User: A phenylalanine juts from a strand at the site I am looking at, on a cyanovirin-N domain-containing protein from Colletotrichum. The binder is a 71-residue minibinder.

Target: MRVLATLPLLAMAALQVAAGDFSATCSGTSYFSTSVKSYCQDTSQEDSYSTDLDLTKCLANVGGKVVCRPSNPSFKFCDCGLGGDKKQILNCRCTDSTGTKRPSSLNLDTCLSNIDGDLKC

Starting design: SSSESLSELERELERAYERFLQARRQLRAAAASSSSGQQQQQRQQLQQQFDEAWDDFHKAYEKLRERRQQS

The predicted pose of the binder on its target:
Amino acid sequence: MRVLATLPLLAMAALQVAAGDFSATCSGTSYFSTSVKSYCQDTSQEDSYSTDLDLTKCLANVGGKVVCRPSNPSFKFCDCGLGGDKKQILNCRCTDSTGTKRPSSLNLDTCLSNIDGDLKC
Amino acid sequence: SSSESLSELERELERAYERFLQARRQLRAAAASSSSGQQQQQRQQLQQQFDEAWDDFHKAYEKLRERRQQS
Repeated sequence: MRVLATLPLLAMAALQVAAGDFSATCSGTSYFSTSVKSYCQDTSQEDSYSTDLDLTKCLANVGGKVVCRPSNPSFKFCDCGLGGDKKQILNCRCTDSTGTKRPSSLNLDTCLSNIDGDLKC
Repeated sequence: SSSESLSELERELERAYERFLQARRQLRAAAASSSSGQQQQQRQQLQQQFDEAWDDFHKAYEKLRERRQQS
């Protein structure tokens, strides 16, 4: 299939901006409700900034499982906390349509990036 | 009253959220100036205000969540 020349404009710039690894340059990460807060290095790595991100713009609760879906987010009815050495793991219990909480975990390093001291998905 | 009502906890949460949003706007405006040096002290003060507003918002959220679990 030789239509690959038309696909690069779709895949390249927007998805790379959202690509992860925030925990490599951010510290002091905390979480409650649907938002994270962290202290992230700027591009120079000389200064750090307090930054926060509302994960309802990033994640989806799909039948009680939390997934990274910034293109169509639906992150509701979850109780989550952080784990991992750098607070990069989001451990959740999310309610499905029957009211049952189901355990689910997401590595936020696959979803969140530090862009010049600002958390983004 | 000596015990907080759900309405009082909800208003406290709303006020804490509004103060947090204001602190965030001020901090981001200072960072967007992109000057270094002397602006670091101003930014550090704004970061402290942001961190306190986040903590206050978190405490208000937990109070309301805990009350709802008791009902």

How do the two meet?

Advisor: Everything said here about binding, structures and outcomes alike, is computed rather than measured. Two binder helices lie across a site made mostly of strands. On the second helix, W54, F57, H58 and Y61 gather around that phenylalanine, target F32. Earlier in that helix, F50 and D51 meet target K37 and S50, while R43 and Q47 rest against target Y49. The first helix supplies salt bridges, from R24 to target D52 and from R28 to target D118.

Each candidate carries a replacement in the binder and is compared with the reference, meaning the best design so far.

User: What does F50S do?

Advisor: F50S comes out far behind in the prediction. The binder's phenylalanine, midway along the second helix, lies against target K37, S50, T51 and D52, and with serine the binder cannot be placed reliably. A small polar side chain probably leaves bare the surface that the ring covers.

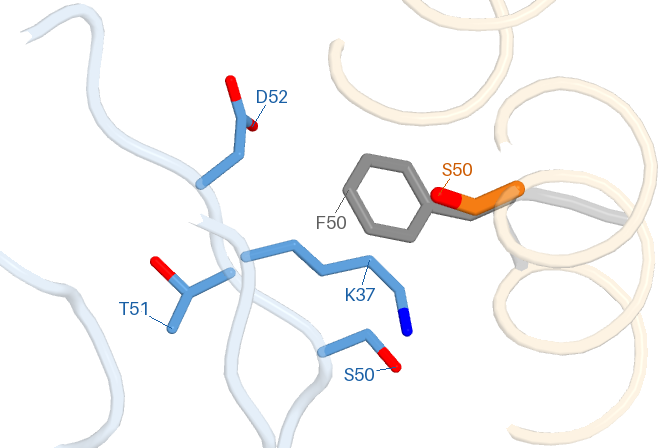
F50S beside target K37, S50, T51 and D52, with the old side chain gray, the new one orange and target residues blue. In every panel, a dashed line is a polar contact in that particular model; the text goes by what most predictions agree on, which may be fewer bonds.

User: And F20Y, on the first helix?

Advisor: The prediction puts F20Y about level with the reference. Phenylalanine leans on target D52, and tyrosine forms a hydrogen bond to it. That bond may only repay the cost of taking both groups away from water. The binder keeps F20.

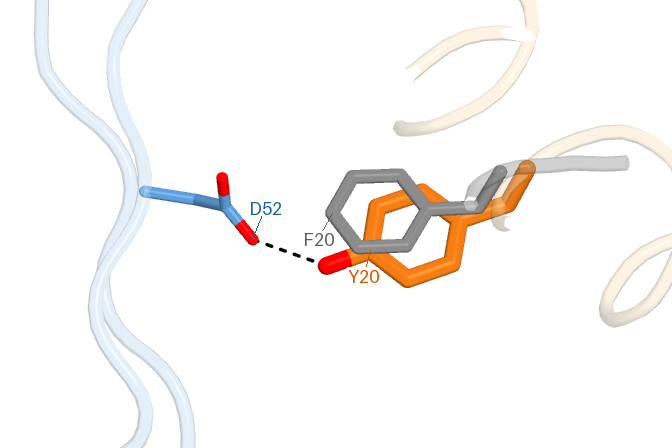
F20Y shown with target D52.

User: How does R28T fare?

Advisor: With R28T, the candidate falls far behind in the prediction. Arginine reaches from the first helix to form a salt bridge with target D118, whereas the threonine version has no dependable placement. Threonine is short and neutral, so the loss of reach and charge is a plausible cause.

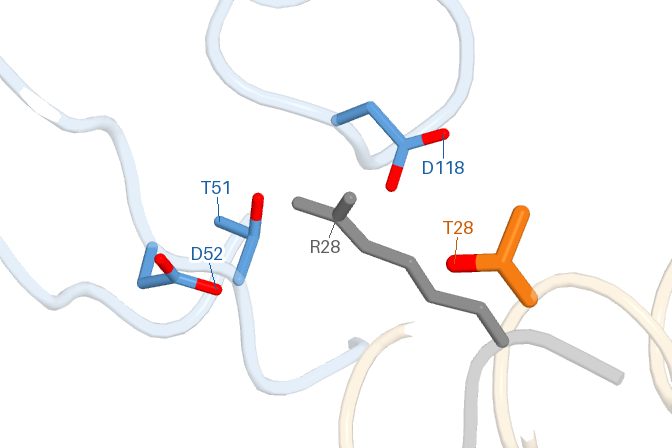
R28T with target T51, D52 and D118.

User: What about Q47F?

Advisor: Q47F lands far behind in the prediction. The binder's glutamine rests against target Y39, Y49 and S50 and hydrogen bonds to the backbone of that serine. Phenylalanine yields no trustworthy complex. A ring might seem suited to the neighbouring tyrosines, but it cannot make the backbone bond and may be too bulky here.

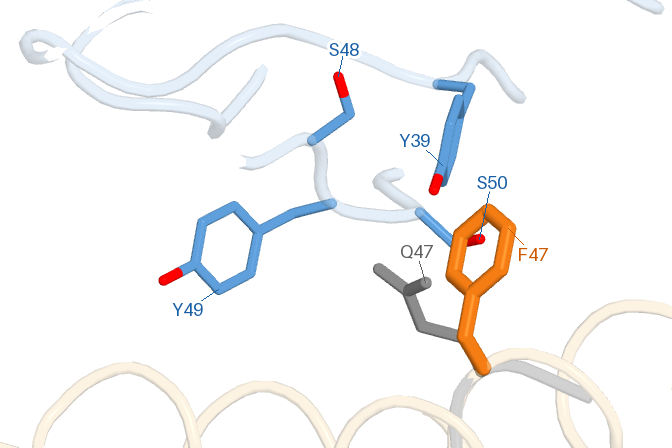
Q47F among target Y39, S48, Y49 and S50.

User: What happens with R65E?

Advisor: R65E comes out behind in the prediction. At this position, late in the second helix, neither arginine nor glutamate keeps a consistent contact with the target. The charge is reversed, but the contacts do not explain the result.

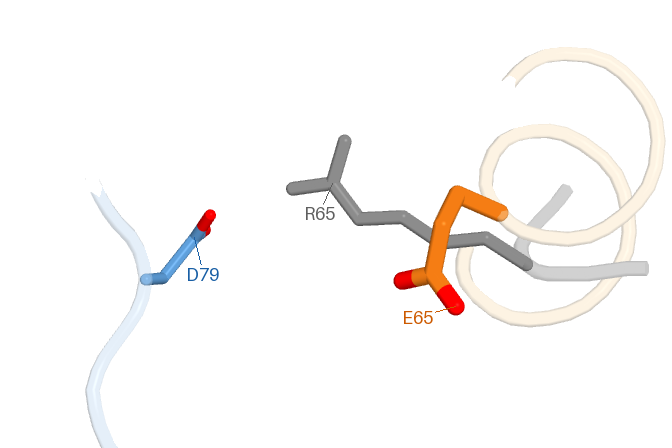
R65E shown with target D79.

User: And W54H?

Advisor: The prediction leaves W54H far behind. The binder's tryptophan spreads over target F32, S35, V36 and K37 and hydrogen bonds to target S30. With histidine, the binder's placement becomes uncertain. Histidine can also form hydrogen bonds, but its smaller ring probably cannot span this patch.

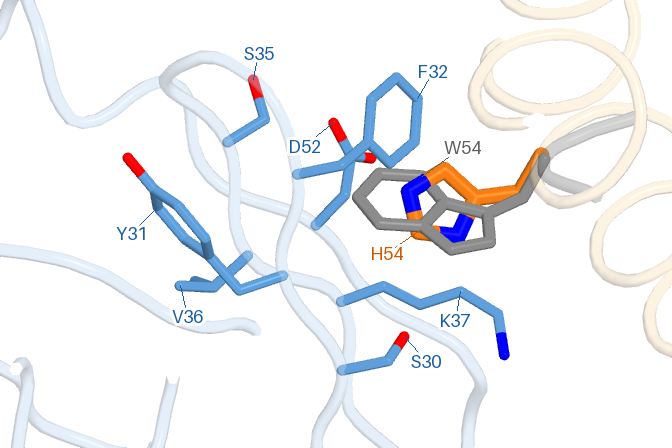
W54H with target S30, Y31, F32, S35, V36, K37 and D52.

User: What does A31R do?

Advisor: A31R comes out far ahead in the prediction. Alanine, on the first helix, touches only target Y49. Arginine keeps that contact, hydrogen bonds to the backbone of target loop residues D116 and G117, and forms a salt bridge with target D118. Its length and positive tip appear well suited to this acidic corner.

Elsewhere, binder L27 leaves target S50, and the hydrogen bond to the backbone of target S48 passes from binder R43 to Q47. This candidate becomes the reference, so R31 is carried forward.

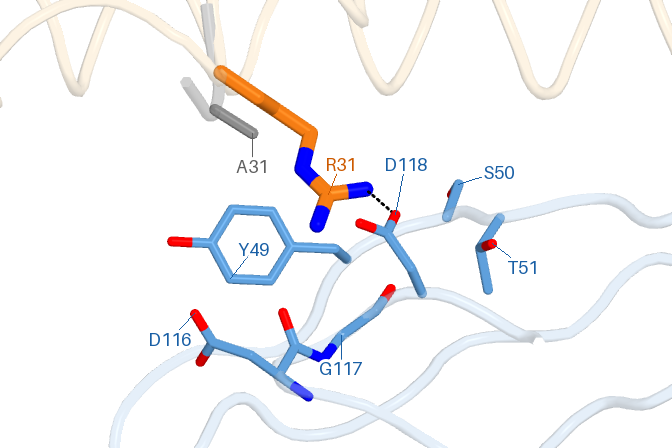
A31R beside target Y49, S50, T51, D116, G117 and D118.

User: How about Y61R?

Advisor: In the prediction, Y61R ends up far behind the new reference. The binder's tyrosine sits against target F32 and S33, and arginine gives no reliable arrangement of the two proteins. A flexible, charged chain is probably a poor substitute for a flat ring beside the target's phenylalanine.

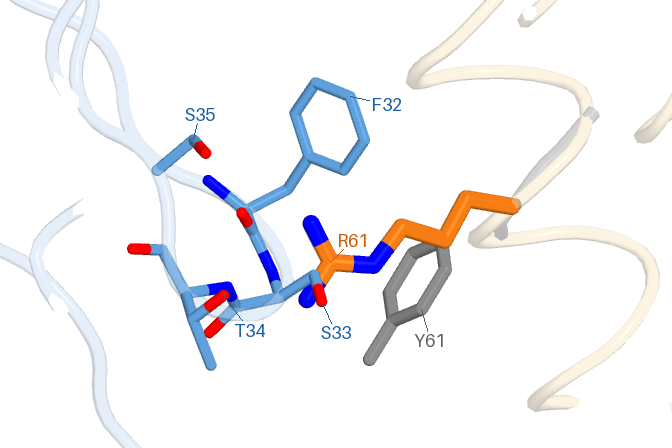
Y61R with target F32, S33, T34 and S35.

User: And D51Q?

Advisor: D51Q drops far behind in the prediction. The binder's aspartate lies against target K37, forms a salt bridge with it and hydrogen bonds to target S50. The glutamine candidate cannot be positioned with confidence. Glutamine is polar but longer and neutral, which suggests that polarity alone is not enough.

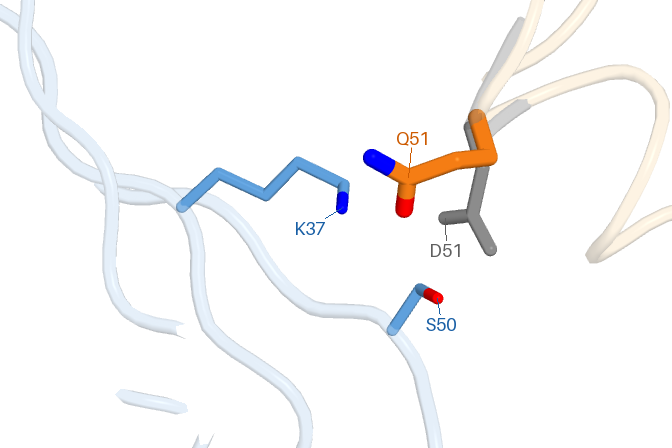
D51Q beside target K37 and S50.

User: What comes of Q40T?

Advisor: Q40T comes out roughly even in the prediction. Glutamine, early in the second helix, only grazes target D47, and threonine makes no lasting contact. Binder Q47 also loses a hydrogen bond to target Y39, at no evident cost. Position 40 seems peripheral, and the reference stays as it is.

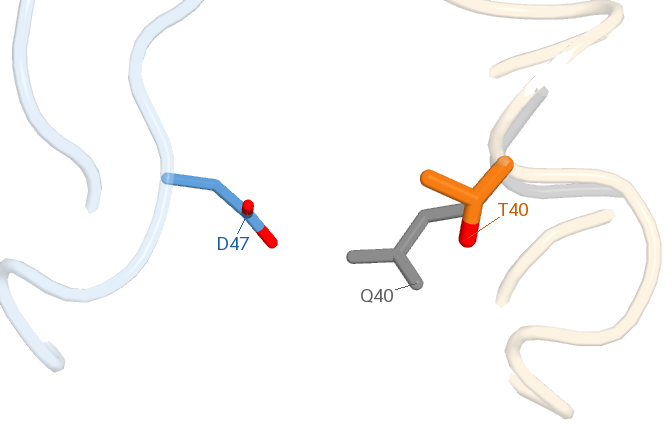
Q40T shown with target D47.

User: What about R31Y?

Advisor: The prediction places R31Y far behind. It removes the arginine that touches target Y49 and bonds to target D116, G117 and D118, and no convincing complex emerges. Tyrosine is large and can donate a hydrogen bond, but presumably lacks the charge and flexibility that this corner favors.

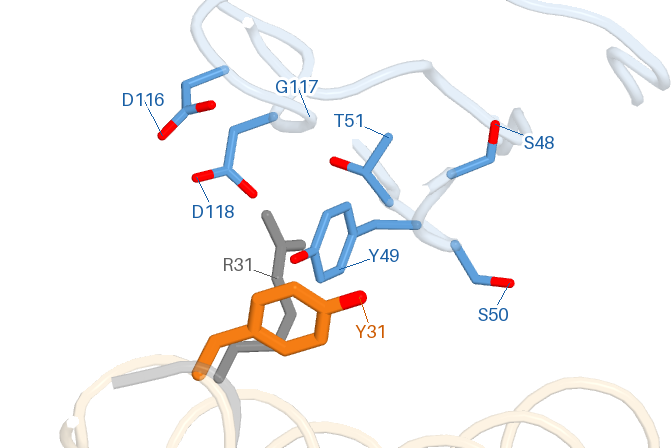
R31Y with target S48, Y49, S50, T51, D116, G117 and D118.

User: How does D51L do?

Advisor: D51L trails far behind in the prediction, with no settled position on the target. Leucine branches much as aspartate does, yet can form neither the salt bridge to target K37 nor the hydrogen bond to target S50. A similar shape apparently does not suffice.

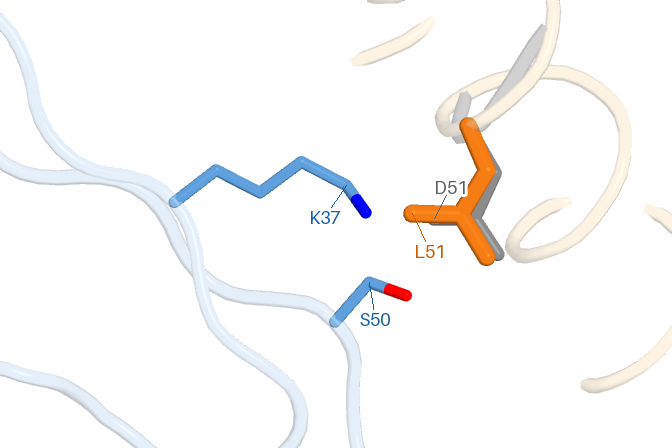
D51L beside target K37 and S50.

User: And R31E?

Advisor: R31E comes out far behind in the prediction. Glutamate still rests on target Y49, but the backbone bonds to target D116 and G117 are gone, and a negative charge now sits near target D118, where it likely repels. Together with alanine and tyrosine, this suggests that arginine's advantage lies in its positive, hydrogen-bonding tip.

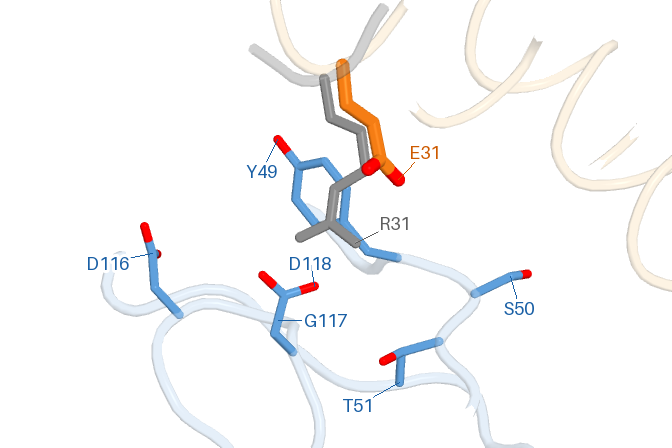
R31E with target Y49, S50, T51, D116, G117 and D118.

User: What does Y61L do?

Advisor: Y61L puts the candidate far behind in the prediction. Where tyrosine covers target F32 and S33, leucine leaves the binder's placement in doubt. Since arginine also fares poorly, the position seems to call for tyrosine's aromatic ring, beyond mere length or hydrophobicity.

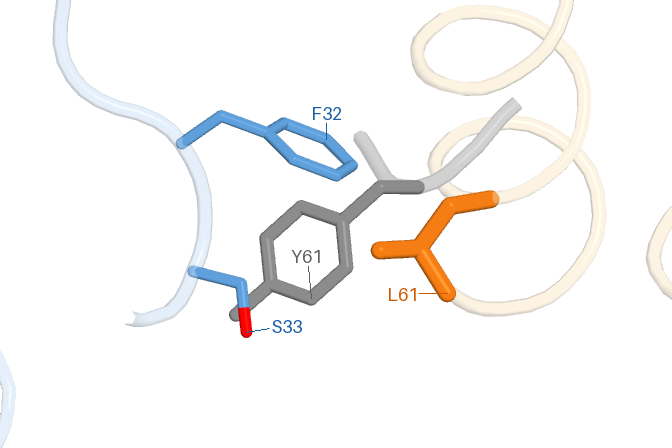
Y61L beside target F32 and S33.

User: How about D51M?

Advisor: The prediction has D51M far behind, with no dependable fit to the target. Methionine could in principle lie along target K37, but it cannot pair with that charge or replace the bond to target S50. Glutamine, leucine and methionine all point to a need for aspartate's short, negative side chain.

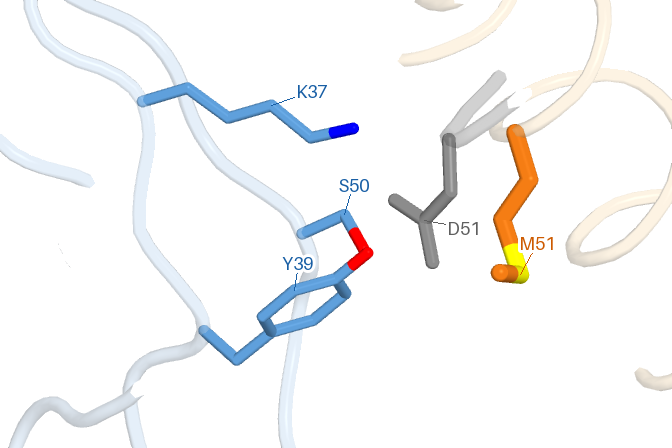
D51M with target K37, Y39 and S50.

User: What happens with F57W?

Advisor: F57W comes out ahead in the prediction. On the second helix, phenylalanine touches target F32, while tryptophan touches it and extends to target S35. The larger ring system probably helps by covering more of the strand surface, even though binder Q47 loses its hydrogen bond to target Y39. This candidate becomes the reference, carrying both R31 and W57.

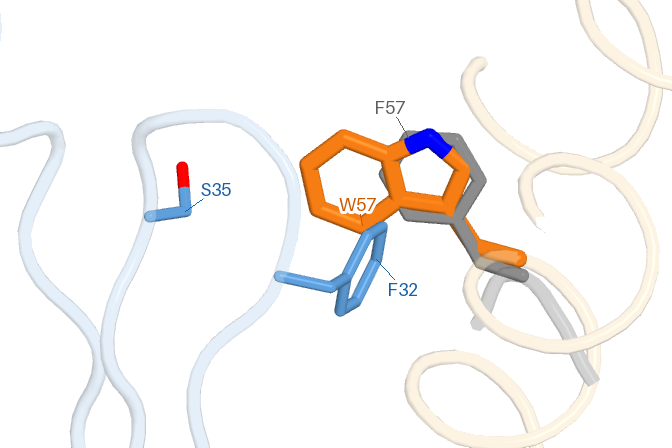
F57W beside target F32 and S35.

User: And W54F?

Advisor: W54F falls behind in the prediction. Phenylalanine keeps tryptophan's contacts with target F32 and K37, but gives up those with target S35 and V36 and the hydrogen bond to target S30. Binder D51 also stops nestling against target K37. With histidine faring poorly too, tryptophan's combination of breadth and a hydrogen-bond donor is the likely advantage, and W54 stays.

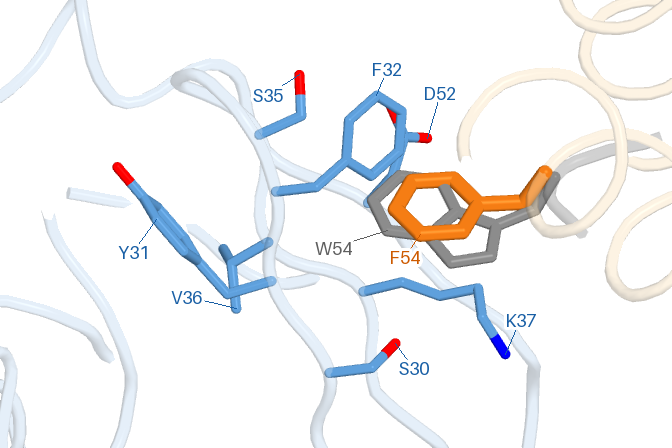
W54F with target S30, Y31, F32, S35, V36, K37 and D52.

User: Which design is best overall?

Advisor: It is A31R+F57W, which comes out far ahead of the starting design in the prediction and has a confidently modelled interface.

Final design: SSSESLSELERELERAYERFLQARRQLRAARASSSSGQQQQQRQQLQQQFDEAWDDWHKAYEKLRERRQQS

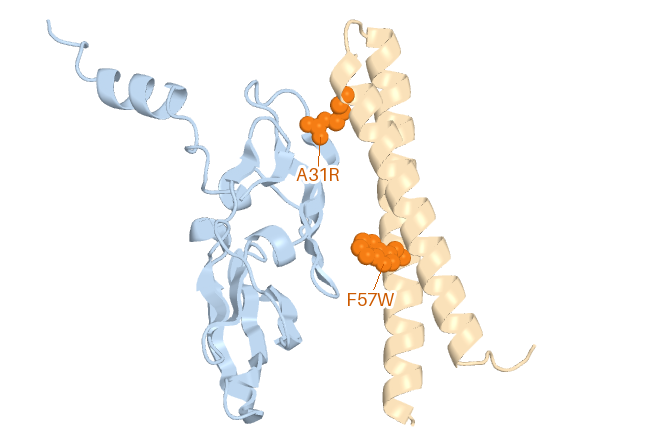
The whole final complex, with the target pale blue, the binder pale orange and the side chains from A31R+F57W as orange spheres.

User: So what does this target want from a binder?

Advisor: The predictions favor broad aromatic side chains around target F32: tryptophan at binder positions 54 and 57, and tyrosine at 61. In the middle of the site, they favor the ring of binder F50, the short acidic D51 paired with target K37, and the amide of binder Q47 bonded to the backbone of target S50.

At the acidic corner, they favor arginine at binder position 31, reaching target D118 and the adjoining loop backbone. Binder R24 pairs with target D52, though no candidate tests it. Binder R28 matters in the starting design but shows no steady contact in the final one, so its role there is uncertain. Tyrosine at binder position 20 and threonine at 40 make little difference.

On the binder, the predictions argue against smaller side chains at 50 or 54, a non-aromatic one at 61, a neutral one at 51, phenylalanine at 47, and giving up the positive charge at 31. They also disfavor glutamate at 65, although it makes no steady contact with the target.